# Swapping side chains on a 65-residue minibinder against an antibiotic biosynthesis monooxygenase

The target is an antibiotic biosynthesis monooxygenase from Saccharopolyspora; the sequence shown may be one domain of it. Both the structures and the outcomes described here were computed, not measured in a laboratory.

Target sequence: MRGIDEVVPGIERPGLVRYRLRGSIVAPDQRPANLVAVRTVDTDGHDAARHLVTDVHDRIAGPPLPQGLVAAHFHISTDGTRVLLYEEWTDAESATTSTHHTEPLTPSNLYHLHRSLTRVS

Starting binder: QLFRFDFKGKRVTAIILPPYKKKGPPRYLLVLTIYNDDDDDDDDDEVYTLNFPESELPEVIRALQ

Co-folded model of the target and the binder:
Amino acid sequence: MRGIDEVVPGIERPGLVRYRLRGSIVAPDQRPANLVAVRTVDTDGHDAARHLVTDVHDRIAGPPLPQGLVAAHFHISTDGTRVLLYEEWTDAESATTSTHHTEPLTPSNLYHLHRSLTRVS
Amino acid sequence: QLFRFDFKGKRVTAIILPPYKKKGPPRYLLVLTIYNDDDDDDDDDEVYTLNFPESELPEVIRALQ
Repeated sequence: MRGIDEVVPGIERPGLVRYRLRGSIVAPDQRPANLVAVRTVDTDGHDAARHLVTDVHDRIAGPPLPQGLVAAHFHISTDGTRVLLYEEWTDAESATTSTHHTEPLTPSNLYHLHRSLTRVS
Repeated sequence: QLFRFDFKGKRVTAIILPPYKKKGPPRYLLVLTIYNDDDDDDDDDEVYTLNFPESELPEVIRALQ
């Protein structure tokens, strides 16, 4: 099935991956998130992906939760070949110092969660 | 930026996330969620991701409007 390409004919299709949400960790203190970290790993089918999600979920859930973590959302691609971890953090230092819980997922790419006007604040 | 529209009768949201202080060419992240029905159960929602270079940003924005 064609996804976004059928709606957006001008978009090239490199790296478009379809996922389903399969698990979440949400910190109880509901602090505002300012930064997103995305981590991925290739997996060998749905069973491997589910086991990886369970393992990493349990490592992150602790106790204690990593400092600065607001939420972590686990996704498995619809063909079972990739896991994507979408993490929301209070700040970049927290996100970068808390990487040991997420192996074997790749080191994160970081993004601003909200548009930041760094010159204006 | 957050975009909302309908696709095949389903609610769609899209967000474009700018890169944070990354060396080398900046790459943006598009996260698109297609909600599959009216209930609050997220299990059937589809999430698409796309990394793209800054040079493609105008085209991606135009495509979502």

The site on the target is built largely from strands. One stretch, V17 to G23, is rich in arginine (R18, R20, R22). Beside it lies a greasy patch that includes the target's V36, Y86, L110, Y111 and L113, with the acidic E88 nearby. A further strand, L117 to S121, borders the site.

In the starting model, the binder's strand 3 ran along the arginine-rich stretch: E46 made salt bridges with the target's R18 and R20, while V47 and T49 made backbone hydrogen bonds. Binder residues L17, Y20 and L29 covered the greasy patch. Each step below changed one or two binder residues in the running best, the strongest predicted design so far.

## Step 1: N51→D

N51, on the binder's strand 3, was swapped for aspartate. The swap was predicted to be neutral, so the running best stayed as it was. N51 had made a hydrogen bond to the target's Y111. D51 kept only a glancing contact with Y111 and the target's G15, while the neighboring L50 gained packing on G15. The lost hydrogen bond may have mattered little in the model, or the small shift in pose may have made up for it.

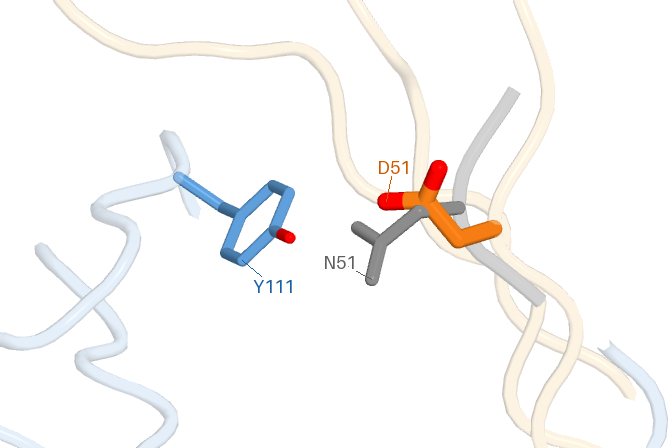
Close-up of N51→D, with the old side chain in gray, the new one in orange and the target's Y111 in blue. Here and below, any dashes link polar atoms that lie close in one sampled model; the text goes by what most predictions agree on, which may be fewer bonds.

## Step 2: L29→A with A63→L

Two swaps came together: L29→A on strand 2, and A63→L on the binder's helix. The pair was predicted to impair binding severely and was dropped. L29 had packed on the target's Y111, whereas A63 had no lasting contact with the target. The model gave no reliable placement for the new version, so its contacts cannot be read. Alanine offers less greasy surface than leucine, which may have contributed, but the step does not separate the two swaps.

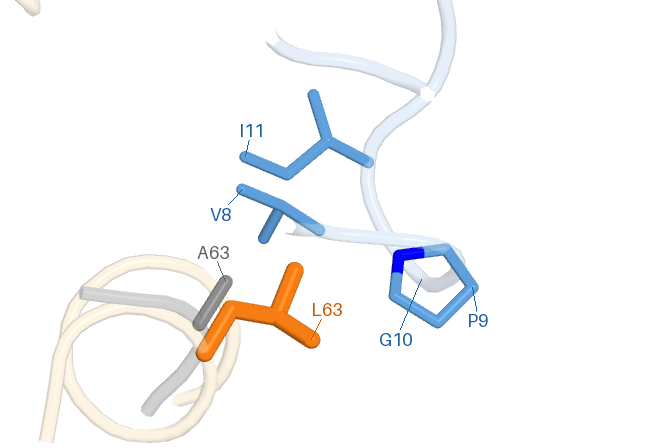
Close-up of A63→L, with the variant laid onto the earlier pose, near the target's V8, P9, G10 and I11.

## Step 3: L30→R with Y48→E

This step put arginine at L30 on strand 2 and glutamate at Y48 on strand 3. Together the swaps were predicted to be strongly deleterious, and neither was kept. L30 had only brushed the target's I4. Y48 had done more, packing on the target's L16 and R18 and making a hydrogen bond to R18. Glutamate could in principle attract R18, but it lacks tyrosine's aromatic ring, and that loss may have outweighed the charge. With no dependable pose and two swaps at once, the cause stays open.

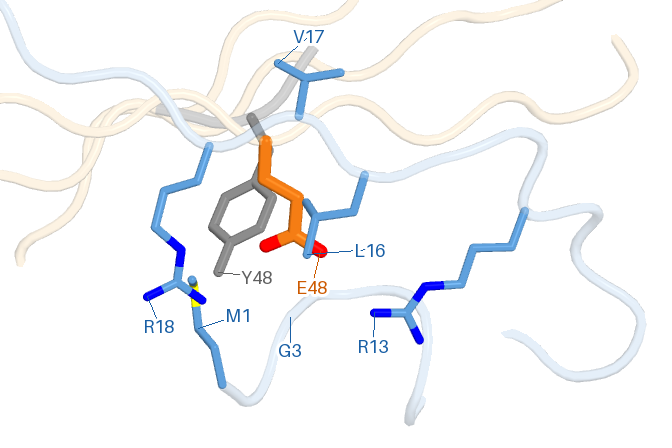
Close-up of Y48→E, with the target's M1, G3, R13, L16, V17 and R18.

## Step 4: Y20→K

Y20, in a loop of the binder, was swapped for lysine. This variant was predicted to bind far worse, so tyrosine stayed. Y20 had been a hub, packing on the target's L35, A92, L110, Y111 and H112, with a backbone hydrogen bond to L110. No trustworthy pose emerged for the lysine version. A likely reason is that a charged, flexible chain is a poor substitute for an aromatic ring in a mostly greasy pocket.

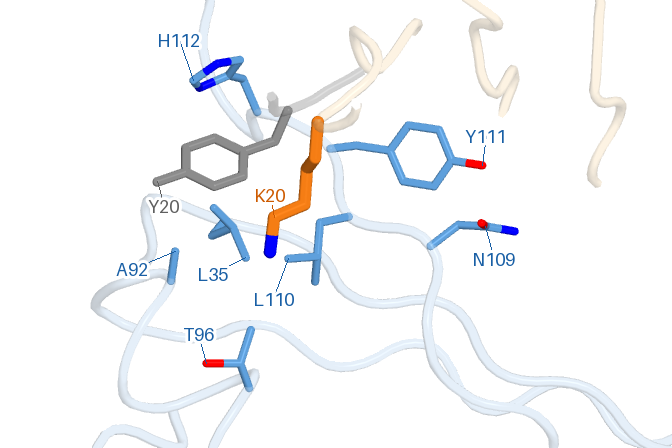
Close-up of Y20→K, with the variant laid onto the earlier pose, near the target's L35, A92, T96, N109, L110, Y111 and H112.

## Step 5: Y20→N with K22→R

Here Y20 became asparagine, and K22, two residues along the same loop, became arginine. The pair was predicted to impair binding by a wide margin, and the running best was unchanged. N20 made a hydrogen bond to the target's N109 but lost all the packing and the backbone bond of Y20. R22 had no steady contact, where K22 had lightly touched N109. The pose moved, and binder residue P18 lost both its packing on the target's H112 and its backbone hydrogen bond there. Asparagine is small and polar, so it probably could not fill the space tyrosine had filled, though K22→R may have played some part.

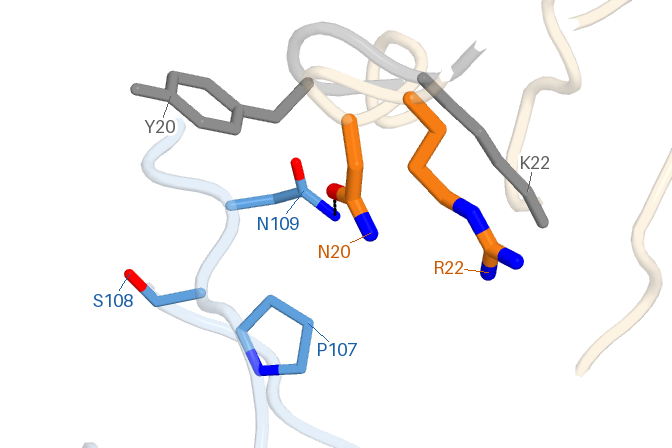
Close-up of Y20→N and K22→R, with the old binder laid onto the new pose, near the target's P107, S108 and N109.

## Step 6: Y20→Q

The same tyrosine was next swapped for glutamine, alone. Binding was predicted to be worse, and the swap was not adopted. Q20 held on to the backbone hydrogen bond with the target's L110 and still packed on L110, Y111 and H112. What disappeared was the contact with the target's L35 and A92, along with P18's backbone bond to H112. Glutamine is polar and has no ring, which may explain why it covered less of the greasy surface.

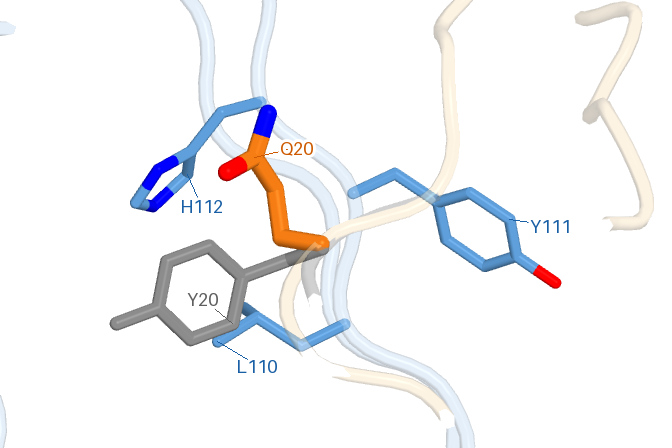
Close-up of Y20→Q, with the old binder laid onto the new pose, near the target's L110, Y111 and H112.

## Step 7: L17→I

L17, on the binder's strand 1, was replaced by isoleucine, a side chain of the same size but branched differently. The change was predicted to be strongly deleterious, and leucine remained. L17 had packed on the target's V36, Y86, Y111 and L113; I17 packed on V38 instead. Y20 also lost its contacts with L35 and A92, and P18 its backbone bond to H112. Since greasiness and size barely changed, the shape of the side chain may be what mattered.

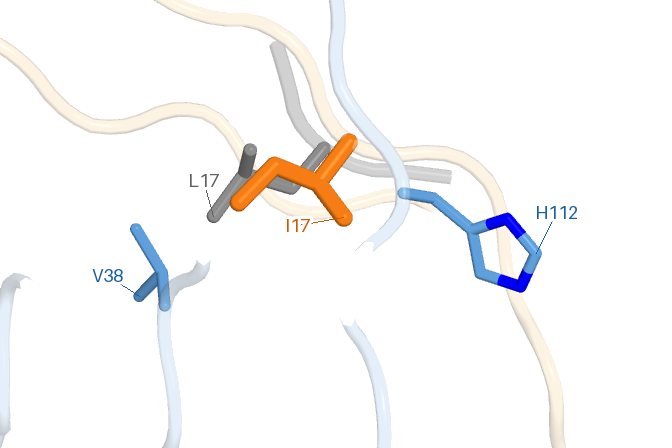
Close-up of L17→I, with the old binder laid onto the new pose, near the target's V38 and H112.

## Step 8: L29→Y with L50→F

Two leucines became aromatic: L29→Y on strand 2 and L50→F on strand 3. As a pair they were predicted to bind far worse, and both were discarded. L29 had packed on the target's Y111 and L50 on its L16. The modelled complex was too uncertain to show where the new rings went. Both replacements are bulkier than leucine, so crowding is a plausible cause, but neither swap can be singled out.

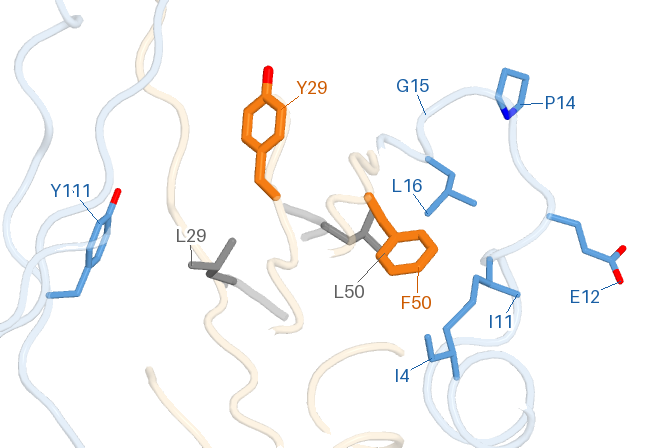
Close-up of L29→Y and L50→F, with the target's I4, I11, E12, P14, G15, L16 and Y111.

## Step 9: L17→K

Position 17 was changed again, this time to lysine. It was predicted to impair binding greatly, so L17 stayed in place. The model offered no firm pose to compare with leucine's packing on the target's V36, Y86, Y111 and L113. Placing a positive charge against that greasy group is probably costly.

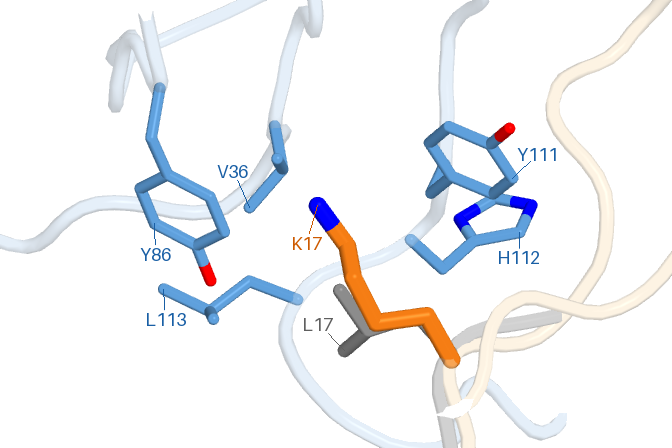
Close-up of L17→K, with the variant laid onto the earlier pose, near the target's V36, Y86, Y111, H112 and L113.

## Step 10: D43→E with N51→D

D43→E, in the loop before strand 3, was combined with the N51→D swap seen earlier. The combination was predicted to be neutral, and the running best did not change. D43 had only grazed the target's R20 and R22, and E43 made no lasting contact. D51 again gave up the hydrogen bond to Y111, keeping slight contact with Y111 and R13. Both swaps touched weak or apparently dispensable contacts, which fits the small effect.

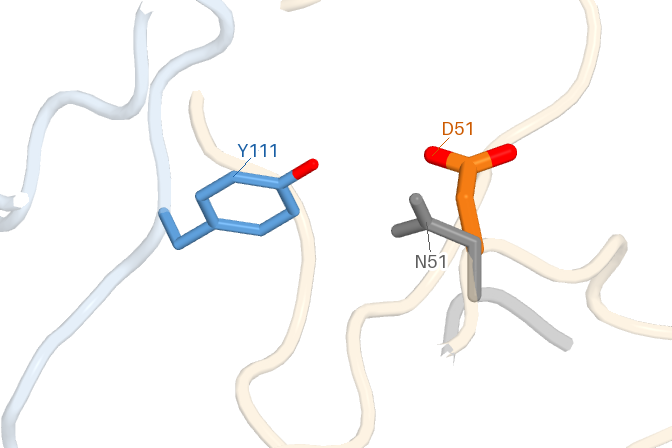
Close-up of N51→D, made here alongside D43→E, with the target's Y111.

## Step 11: F7→L with I15→R

F7, in a loop, became leucine, and I15, on strand 1, became arginine. This pair was predicted to improve binding, and the resulting design became the running best. Position 7 had no steady contact before or after. I15 had only skimmed the target's L113, whereas R15 packed on L113, made a hydrogen bond to Y86 and formed a salt bridge with E88. Binder residues D44 and D45 also gained backbone hydrogen bonds, to the target's R20 and L21. Pairing a positive charge with E88 is the likeliest source of the gain, though F7→L was not tested apart from it.

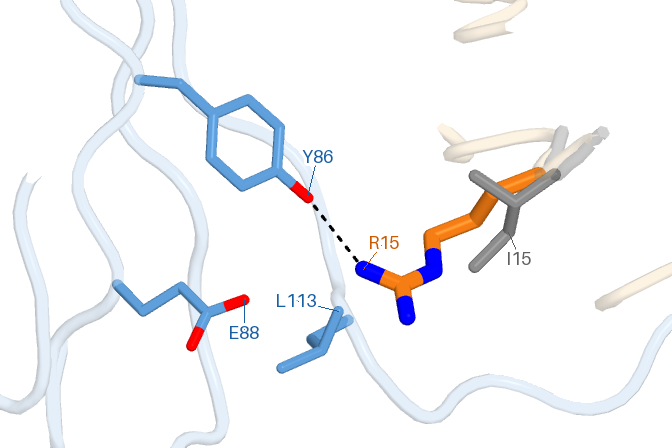
Close-up of I15→R, with the target's Y86, E88 and L113.

## Step 12: L17→W

In the new running best, L17 was swapped for tryptophan. This was predicted to be highly deleterious and was not carried forward. L17 was then packing on the target's V36, Y86 and Y111, and the tryptophan version had no pose worth reading. Tryptophan is greasy but much larger than leucine, so it may simply not have fitted.

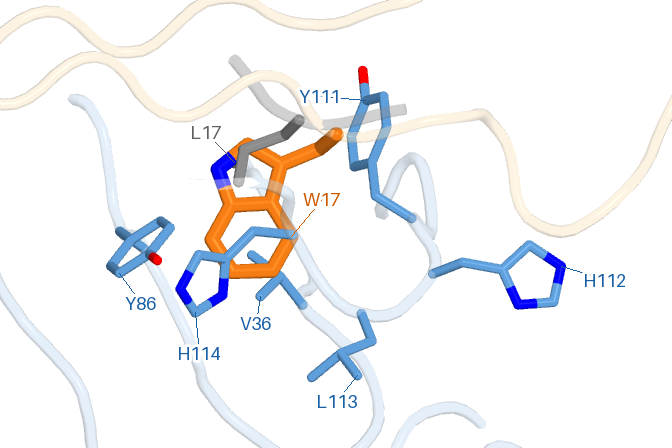
Close-up of L17→W, with the target's V36, Y86, Y111, H112, L113 and H114.

## Step 13: V12→S

V12, on strand 1, was swapped for serine. The swap was predicted to be beneficial, and S12 joined the running best. V12 had no lasting contact with the target, while S12 made a backbone hydrogen bond with the target's S121 and a further hydrogen bond to that residue. L17 regained its packing on L113, and L64's backbone bonded to R119. A small polar side chain probably suits a polar neighbor such as S121 better than valine does.

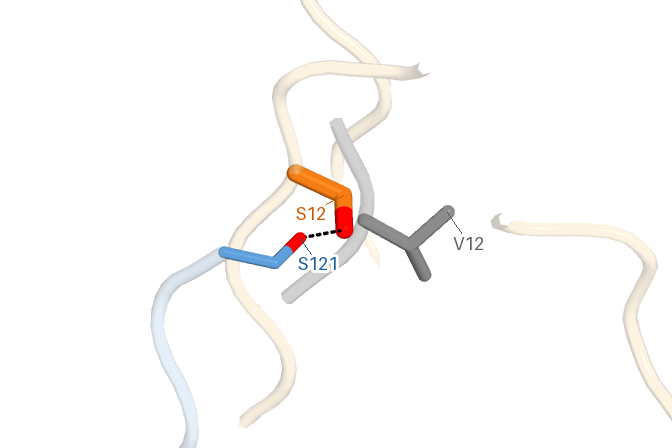
Close-up of V12→S, with the target's S121.

## Step 14: R15→I with Y20→K

This step returned position 15 to isoleucine and again put lysine at position 20. The two swaps were predicted to impair binding badly, and the running best kept R15 and Y20. I15 packed on the target's Y86 and S116 but had no salt bridge with E88. K20 kept only its packing on L110, and K22 lost a hydrogen bond to N109. Both the missing charge pair and the missing ring may have hurt; lysine at 20 had already fared very poorly alone, so the share due to R15→I is unknown.

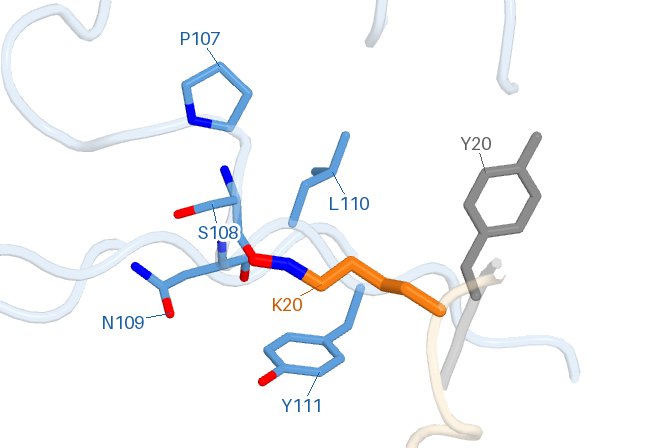
Close-up of Y20→K, made here alongside R15→I, with the old binder laid onto the new pose, near the target's P107, S108, N109, L110 and Y111.

## Step 15: E56→D

E56, on the binder's helix, was shortened to aspartate. It was predicted to bind far worse, and glutamate was retained. E56 had formed a salt bridge with the target's R13, and D56 had no steady contact. The charge was the same, so the shorter side chain may not have reached. Elsewhere, F5 lost packing on the target's L16, K10 a backbone bond to S121, and V31 packing on Y86.

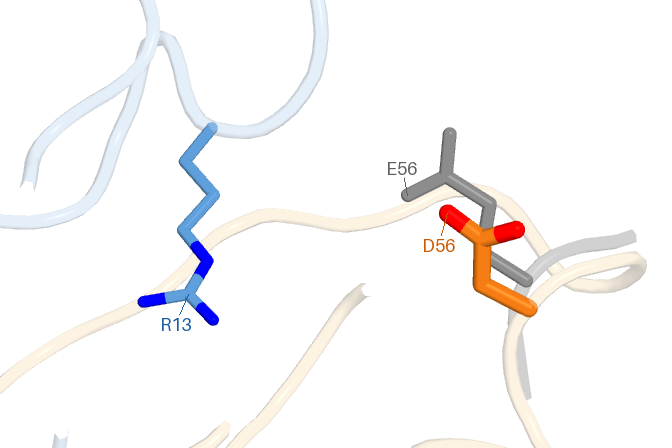
Close-up of E56→D, with the target's R13.

## Step 16: F3→M

F3, in a loop near the start of the binder, was swapped for methionine. Binding was predicted to be worse, so phenylalanine stayed. F3 had packed on the target's R13, which M3 only grazed. Losing the aromatic ring may have weakened the hold on arginine. The K10 and V31 contacts lost in the previous step were lost here too.

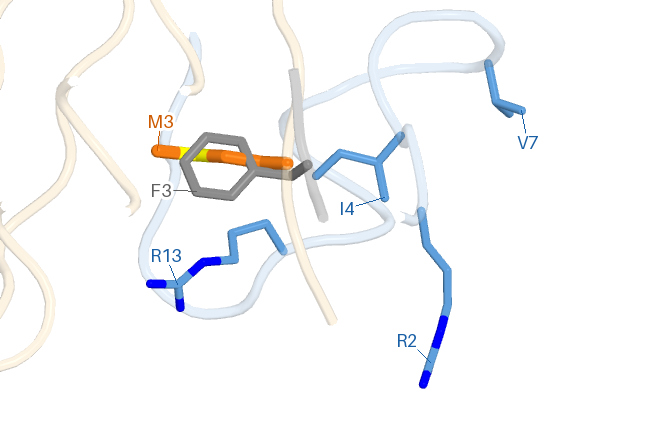
Close-up of F3→M, with the target's R2, I4, V7 and R13.

## The overall best

The best design was the one reached with V12→S. It differs from the start by F7→L, I15→R and V12→S, and is predicted to bind far better than the starting binder.

Final binder: QLFRFDLKGKRSTARILPPYKKKGPPRYLLVLTIYNDDDDDDDDDEVYTLNFPESELPEVIRALQ

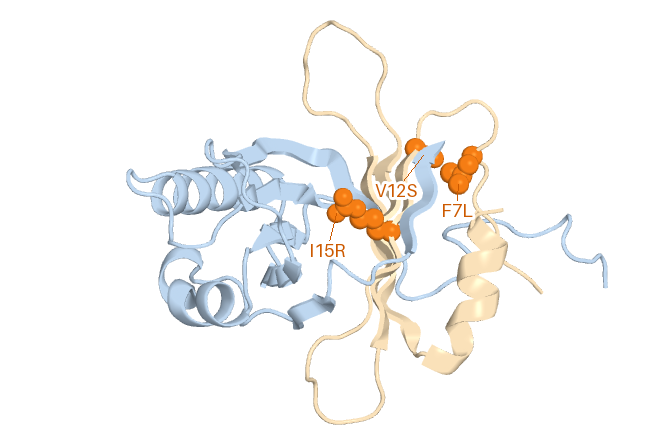
The whole final complex, with the target in pale blue, the binder in pale orange, and the side chains that differ from the start as orange spheres.

## What this target wants from a binder

The predictions favor a greasy center with well-placed charges around it. Position 17 wants leucine: isoleucine, lysine and tryptophan were all predicted to be much worse against the target's V36, Y111 and L113. Position 20 wants tyrosine, which reaches L35, A92, L110, Y111 and H112. Glutamine kept part of that contact and was predicted to lose less than lysine did; asparagine, tried only alongside K22→R, also did very poorly.

Around this center, polar groups seem to pay when they meet a matching partner. Serine at 12 suits the target's S121. Arginine at 15 probably suits E88 and Y86, though it was never tested alone. Glutamate at 56 is favored for R13, and aspartate is not an equal replacement. Phenylalanine at 3 is favored beside that same arginine. The binder's D44 and E46 also form salt bridges with the target's R18, R20 and R22, but those positions were not varied.

Positions 29, 48 and 50 call for more caution. Their leucine, tyrosine and leucine make contacts in the final model, yet they were changed only in pairs, so the cost of each swap is unknown. Position 51 looks tolerant, as aspartate was predicted to be neutral there both times.

What to avoid, on these predictions, is placing charge or extra bulk at position 17, giving up the ring at position 20, or shortening the acid that reaches R13.